Researcher: The target is elongation factor P from Mycoplasmatota.

Target sequence: MINTNDFKTGKTIKFNNQIYQILEFLHVKPGKGSAFVRTKLRNLRTGSVIDYTFNAGIKVQPALITKIKMQLIYVLEDNYIFMNTQNYEQLEINKYQLKDFLKYLYEGLLVDIIFYENDEIVGISLPEKISIKVAYTEPGAKGDTKTNSLKDATLETGLVIKVPLFINIGEKIIINTETGLYLSRDNNK

Starting minibinder sequence: SGQEQLRALGRMLLKILRKKMSYEEFQRIMARIRRDHGLRLAEEYGIPRAELDRVFELAEAEWRRSQ

A model of the two together, with the target as the first chain:
């Protein structure tokens, strides 16, 4: 059990049969009345963000969250096979559990799989930057040097993003996984 | 220990062989695992390259027999 004095950004709690991550918190001591803590919470199962106010000193259960580093080693039909990088055990995850992450996942990618109570998969932590090959994009018919000129590119994973006109099919590019935005070419690959 | 890790890798490779896949898929997956994990494991524990190669050769031989 933890109380509101133990709240910190990023801490996870079990509350109302849901699992929340504390995004923000603010202790308030009004001139009259009891102290309270205003919070912004992310539900780890749904991704929804709520505002909630706790009375100061209330006790809540911490949520047991573990991260396990794994590599996506292959995909068969709707099943994504991850391998634990330390003990080589395999974890099979159905694509329907991966919904929002699917368009970022390719074979060979290293991720952290996030578990609640060592059982329920509640998410995947992607690297901040990943390198993905462009599967399709319109030719940049001329060497346009304008930095604000963008076109659509479909990546090998199915993700569609805006890229500079000079990006070609087959090129590897680096993207930000938090924003979904193009960052640069990957000239090392 | 390095021998325990090598045996764990070998068991993992044999689980992959239980899946139906093309030769090209098999080769791609094996090459990735060897590059990303096999070579690192060998370097970290000082496992001879020939021993690492044997683990992957046995996996390929078993895959061929299962097809």
């Amino acid at each position: 059990m933890i109380n509101t004095n133990d709240f910190k950004t990023g801490k996870t709690i079990k509350f109302n049969n849901q699992i929340y991550q504390i995004l923000e918190f603010l202790h308030v001591k009004p001139g009259k009345g009891s102290a309270f803590v205003r919070t912004k919470l992310r539900n780890l199962r749904t991704g929804s963000v709520i505002d909630y106010t706790f009375n100061a000193g209330i006790k809540v259960q911490p949520a047991l969250i573990t991260k396990i580093k794994m590599q996506l080693i292959y995909v068969l039909e709707d099943n994504y096979i991850f391998m634990n990088t330390q003990n080589y055990e395999q974890l099979e995850i159905n694509k329907y559990q991966l919904k929002d992450f699917l368009k970022y996942l390719y074979e060979g990618l290293l991720v952290d799989i996030i578990f609640y109570e060592n059982d329920e998969i509640v998410g995947i932590s992607l690297p901040e930057k990943i390198s993905i090959k462009v599967a399709y994009t319109e030719p940049g018919a001329k060497g346009d040097t304008k930095t604000n000129s963008l076109k659509d590119a479909t990546l090998e994973t199915g993700l569609v993003i805006k890229v500079p006109l000079f990006i070609n099919i087959g090129e590897k590019i680096i993207i930000n996984t938090e924003t979904g935005l193009y960052l640069s070419r990957d000239n090392n690959k | 220990s390095g021998q325990e890790q090598l045996r764990a890798l070998g068991r993992m490779l044999l689980k992959i062989l239980r899946k139906k896949m093309s030769y090209e898929e098999f080769q791609r997956i094996m090459a990735r695992i060897r590059r990303d994990h096999g070579l690192r494991l060998a370097e970290e524990y000082g496992i001879p390259r020939a021993e690492l190669d044997r683990v992957f050769e046995l996996a390929e031989a078993e895959w061929r027999r299962s097809q």

Modeller: All structures and binding outcomes here are computed predictions, not measurements.

Researcher: The first trial puts Q5Y/L9W/R32Y into the binder. What happens?

Modeller: The modelled interaction gets weaker. Originally, L9 in the binder's first helix rests against target Y88, Q5 only grazes the target, and R32 in the second helix forms a salt bridge with target E107. Tyrosine cannot supply that charge, but the variant has no reliable pose, so its contacts are unknown. The start remains the running best.

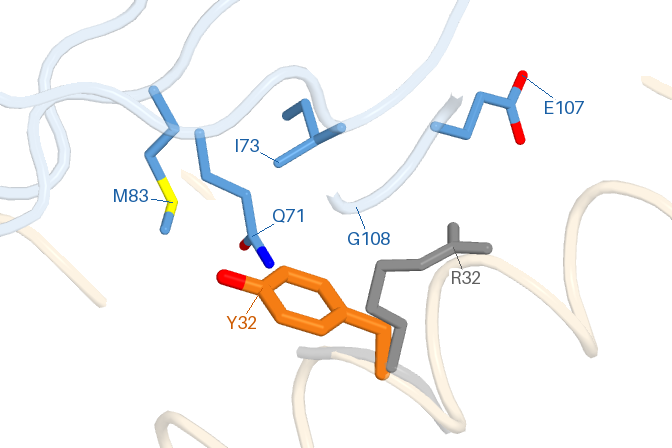
R32Y, overlaid on the earlier pose near target E107 and G108, with the old side chain gray, the new one orange and target residues blue. Only one of the repeated predictions is pictured each time, with dashes for its possible hydrogen bonds; the description keeps to bonds found in a majority of the models.

Researcher: What about E25K/R32L, both in the second helix?

Modeller: This is predicted to boost binding greatly, and becomes the running best. Binder E25 has no stable contact, whereas K25 makes a salt bridge with target E107 and a hydrogen bond to the backbone of target V75. L32 gives up arginine's bridge and lies against target I73 and G108. The pair plausibly relocates the positive charge while covering a nonpolar patch.

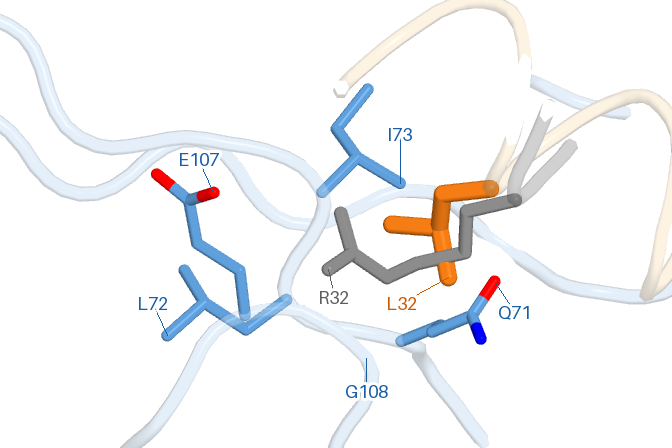
R32L beside target I73, E107 and G108.

Researcher: Building on that, how does M12A/K19R/L32I fare?

Modeller: The calculation favors it, so all three carry forward. In the first helix, A12 sheds methionine's packing against target M83, Y88 and Q90 but keeps its backbone hydrogen bond to Q90. In the binder's loop, K19 touches only target L76, while R19 also reaches Y74 and forms a salt bridge with E92. I32 trades target I73 for E107. No substitution can be credited alone.

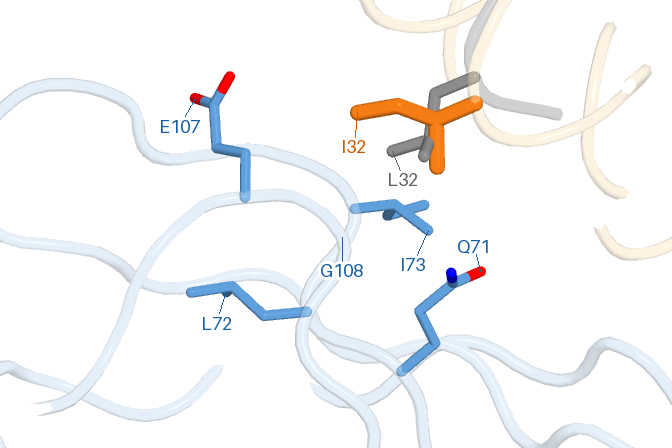
L32I near target I73, E107 and G108.

Researcher: What does A12T/R19K/I29L do?

Modeller: It makes the modelled interaction much weaker. K19 lacks arginine's salt bridge to target E92, and binder I32 loses target E107. Yet T12 adds hydrogen bonds to target Y88 and Q90, and L29, in the second helix, touches target I73 as well as Y74. Added contacts need not mean a better fit.

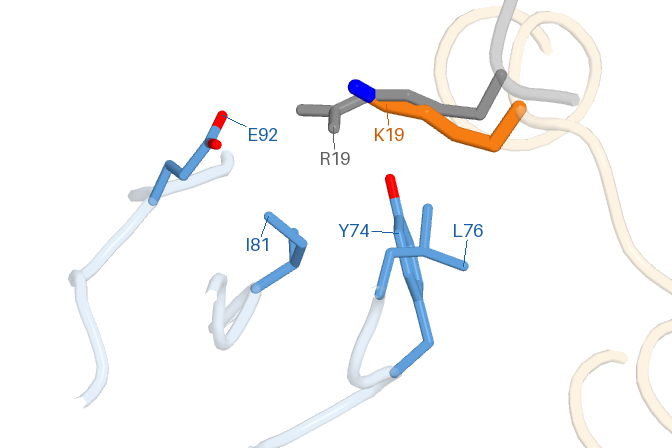
R19K with target Y74, L76 and E92.

Researcher: And the tyrosines in K15Y/I29Y?

Modeller: They are disfavored by the calculation. In the first helix, Y15 keeps lysine's contact with target Q90 and adds a hydrogen bond to E92. Position 29 switches from target Y74 to I73, binder K20 and M21 engage Y74, and binder R19 loses target L76. This suggests the loop shifts to accommodate the rings.

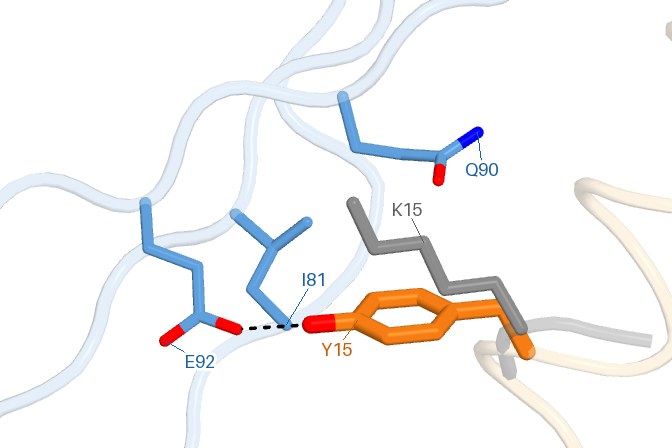
K15Y beside target I81, Q90 and E92.

Researcher: What comes of L9F/I16R/I29V?

Modeller: It is predicted to diminish binding sharply. F9 still meets target Y88, and V29 still meets Y74. R16, in the first helix, keeps isoleucine's contacts with target I73 and Y74 and reaches Q90, which binder K15 loses. Placing a charge against that largely nonpolar patch may be costly, though this trial doesn't isolate it.

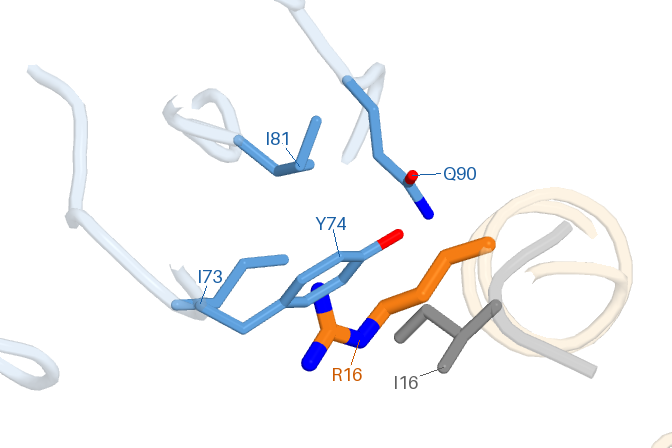
I16R among target I73, Y74, I81 and Q90.

Researcher: How about R19Y/K25Y/R40Q?

Modeller: The calculation strongly disfavors it. Y19 retains only target L76, losing Y74 and the E92 salt bridge. Y25 keeps the bond to target V75 but replaces the E107 salt bridge with a hydrogen bond. In the second helix, Q40 still bonds to target Y88 but lacks arginine's bond to the T85 backbone. Neutral groups probably replace those charge pairs poorly.

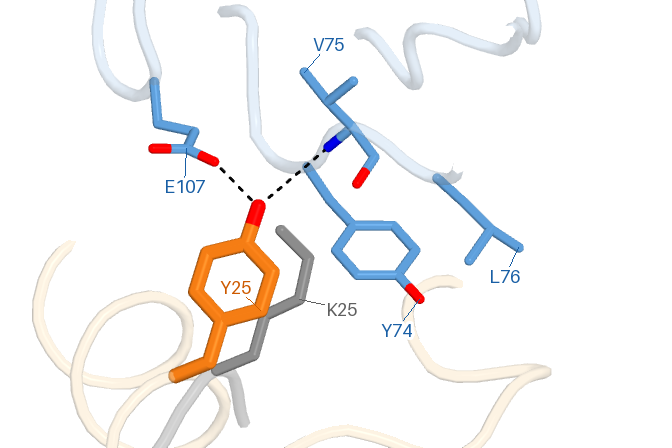
K25Y near target Y74, V75, L76 and E107.

Researcher: Where does Q5M/R34Y land?

Modeller: Predicted binding is essentially unchanged, and the running best stays. M5 exchanges glutamine's hydrogen bond to the target Q86 backbone for packing against Y88, while binder R40 loses its bond to Y88. Position 34, in the second helix, makes no lasting target contact with either side chain.

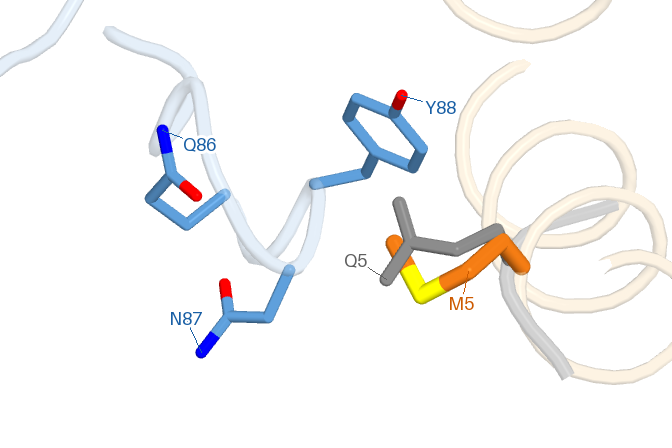
Q5M beside target Q86, N87 and Y88.

Researcher: What is the prediction for I16W/K25Y?

Modeller: A much weaker modelled interaction. W16 extends isoleucine's contacts to target I81 and Q90. Y25, however, only rests against target Y74, without lysine's E107 salt bridge, V75 backbone bond or L76 contact. The extra aromatic surface apparently fails to repay those losses, and tryptophan's bulk may carry its own cost.

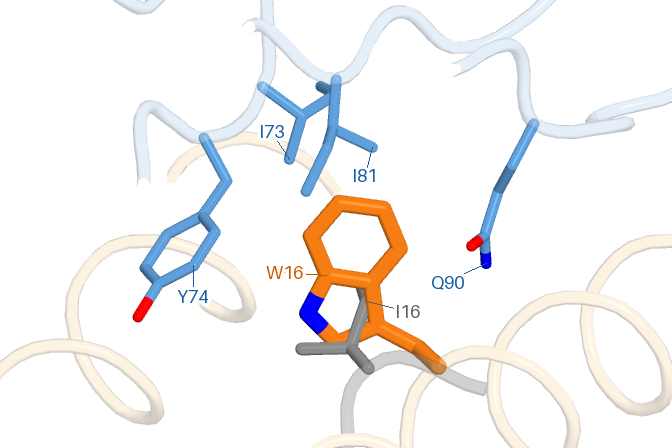
I16W among target I73, Y74, I81 and Q90.

Researcher: And for L9Y/R19I/I33F?

Modeller: This set is predicted to diminish binding. Y9 stays against target Y88, and F33 in the second helix settles onto target I73 and M83, which isoleucine only brushes. I19 keeps target Y74 and L76 but cannot pair with E92. Binder K25 also loses its bond to target V75, so polar losses may outweigh the new packing.

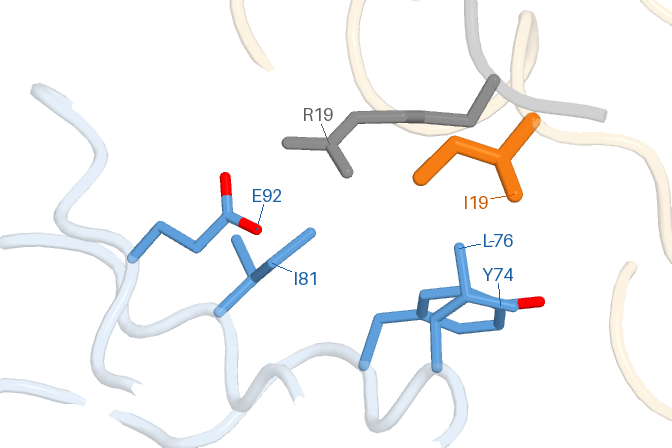
R19I with target Y74, L76 and E92.

Researcher: What happens with A8Y/R40N/L41V?

Modeller: The modelled interaction weakens. In the first helix, Y8 leans on target Y88, which alanine hardly reaches. The shorter N40 loses arginine's hydrogen bonds to target T85 and Y88, while neighbouring position 41 stays marginal. Binder Q5 also loses target Q86, and binder I16 loses I73, so the cause is hard to place.

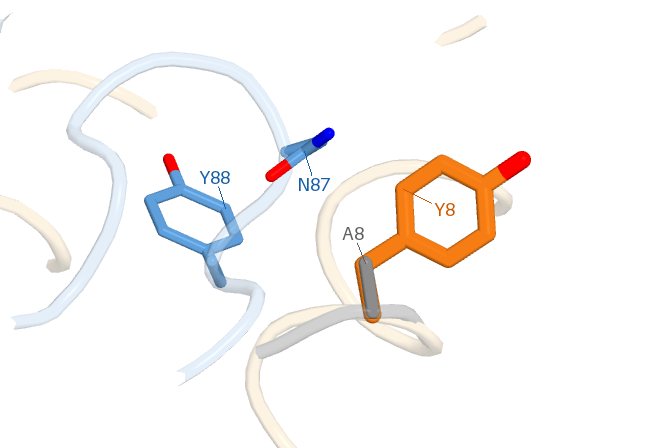
A8Y beside target N87 and Y88.

Researcher: How does L9N/L41A compare with the running best?

Modeller: It is heavily disfavored by the calculation. N9 still touches target Y88, and A41 loses leucine's glancing contact with it. A small polar amide is probably a poorer partner for the aromatic ring than leucine, and removing both leucines might also loosen the binder's own fold.

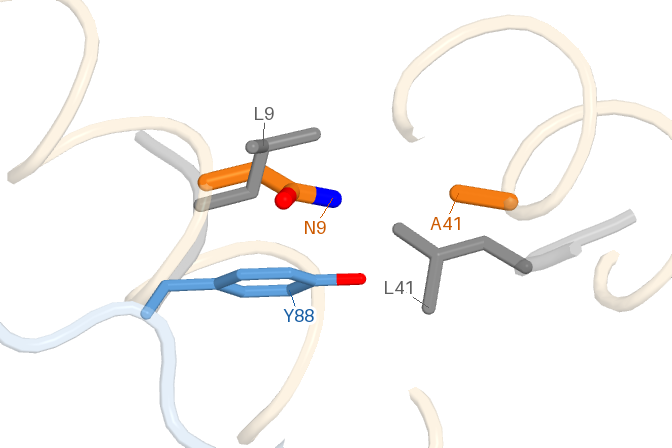
L9N/L41A around target Y88.

Researcher: What about L9H/A12S?

Modeller: The modelled interaction gets far weaker. H9 remains against target Y88, S12 adds a hydrogen bond to that residue's backbone, and binder R40 loses its bond to target T85. The contacts hardly explain so large a drop, though greater polarity beside Y88 is one possibility.

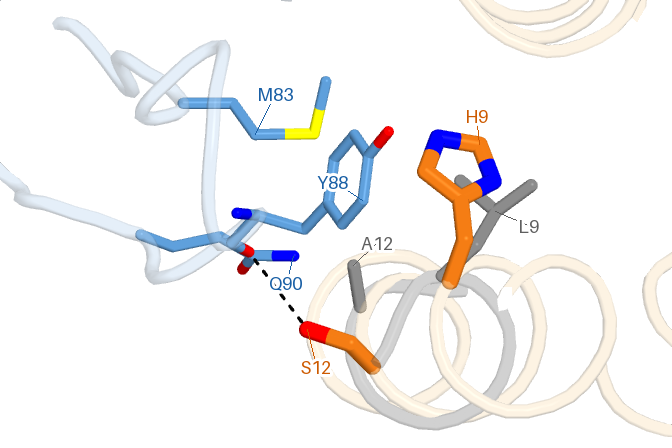
L9H/A12S near target M83, Y88 and Q90.

Researcher: What does I32L/R40P do?

Modeller: It is predicted to boost binding, and becomes the running best. L32 leaves target E107, keeps G108 and gains Q71 and I73, while binder I33 also settles against I73. P40 gives up arginine's hydrogen bonds to target T85 and Y88 and has no stable contact. Better packing around I73 may be responsible, but proline could also reshape the helix, and the effects aren't separated.

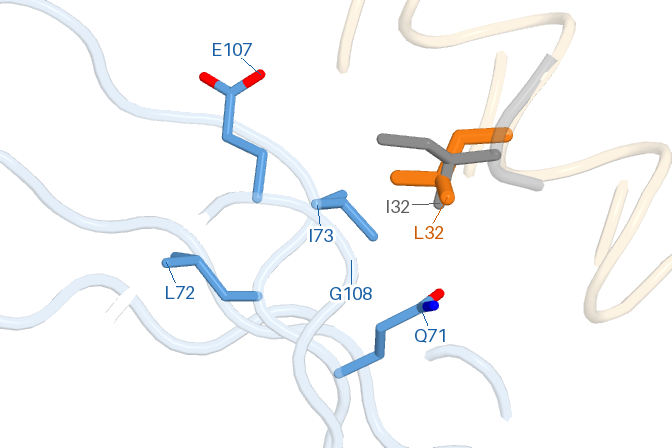
I32L beside target Q71, I73, E107 and G108.

Researcher: From that design, how does I33P/D36H fare?

Modeller: The calculation disfavors it by a wide margin. In the running best, I33 covers target I73 and M83, and D36, a helical turn away, hydrogen-bonds to target Q71. The variant cannot be placed with confidence. Proline may distort this stretch of helix, and histidine may not preserve the bond.

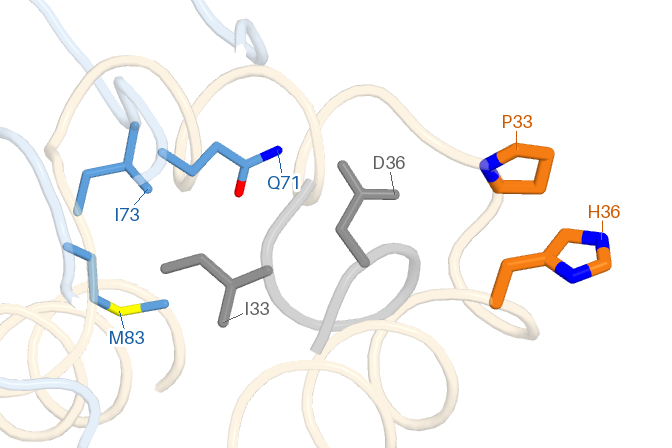
I33P/D36H, overlaid on the earlier pose near target Q71, I73 and M83.

Researcher: And L9D/K15R?

Modeller: That pair is predicted to diminish binding greatly. R15 keeps lysine's contact with target Q90 and adds a salt bridge to E89, but D9 puts a carboxylate against target Y88, and binder I33 loses target M83. Stripping water from aspartate where leucine used to sit probably costs more than the bridge returns.

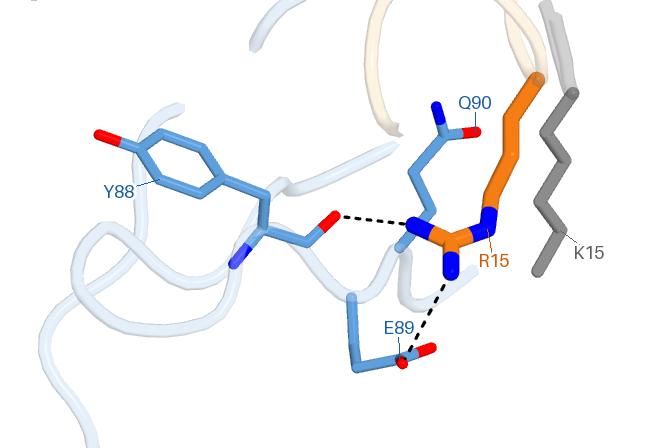
K15R with target Y88, E89 and Q90.

Researcher: What comes of Q5M/A8R?

Modeller: The modelled interaction stays about level, so neither substitution is kept. M5 again swaps the bond to the target Q86 backbone for contact with Y88. R8, like alanine, only skims target N87 and Y88. These edge positions seem to allow some variation.

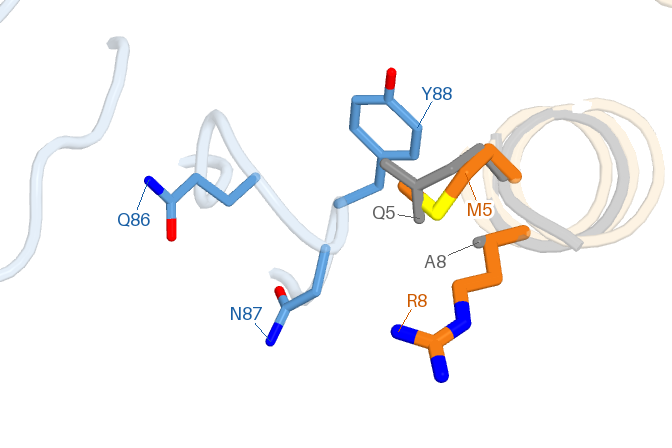
Q5M/A8R beside target Q86, N87 and Y88.

Researcher: How about K15S/I16K/D36H?

Modeller: The modelled interaction becomes much weaker, and no dependable pose emerges. In the running best, K15 touches target Q90, I16 rests on target Y74, and D36 bonds to target Q71. Altering both helices at once, including a charge at position 16, plausibly disrupts the fit, but there are no reliable new contacts to confirm it.

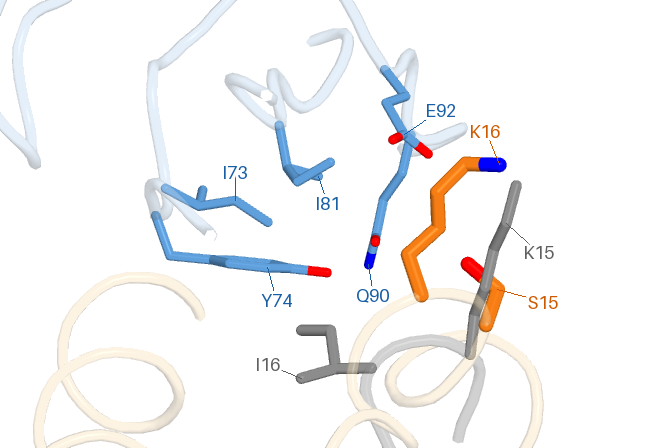
K15S/I16K with target I73, Y74, Q90 and E92.

Researcher: Which design comes out best overall?

Modeller: The one from the I32L/R40P trial. It differs from the start by M12A/K19R/E25K/R32L/R40P, its interface is confidently modelled, and it is predicted to bind far more strongly.

Its sequence is: SGQEQLRALGRALLKILRRKMSYEKFQRIMALIRRDHGLPLAEEYGIPRAELDRVFELAEAEWRRSQ

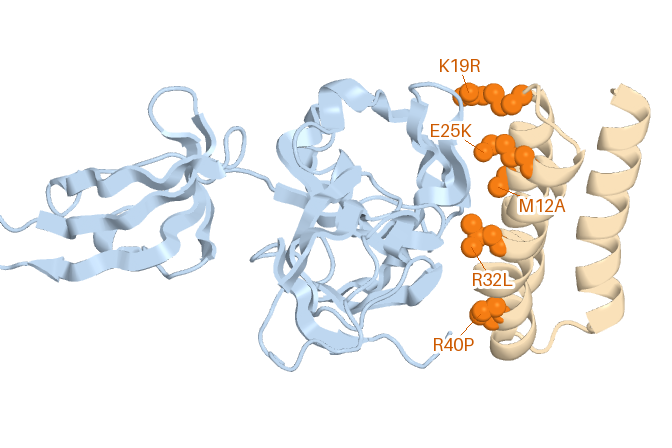
The whole final complex, with the target pale blue, the binder pale orange and side chains that differ from the start as orange spheres.

Researcher: So what does this target want from a binder?

Modeller: The predictions favor nonpolar side chains over the target's exposed strands: binder L9 against target Y88, I16 and I29 against Y74, L32 against I73 and G108, and I33 against I73 and M83. Alanine suffices at binder position 12, whose backbone bonds to target Q90.

Around that patch, they favor positive charges facing the target's glutamates: binder R19 for E92, and K25 and R28 for E107, with K25 also bonding to the target V75 backbone. Binder D36 and H37 supply hydrogen bonds to target Q71. Binder positions 5 and 34 look more forgiving, and the best design does without hydrogen bonds from position 40.

The calculation disfavors variants with polar or aromatic replacements for binder L9, charge or bulk at 16, neutral residues at 19 or 25, or proline at 33 and histidine at 36. Those substitutions all come in combinations, so each warning is an inference. Overall, the predictions favor keeping snug aliphatic packing and the flanking salt bridges over adding contacts with larger rings.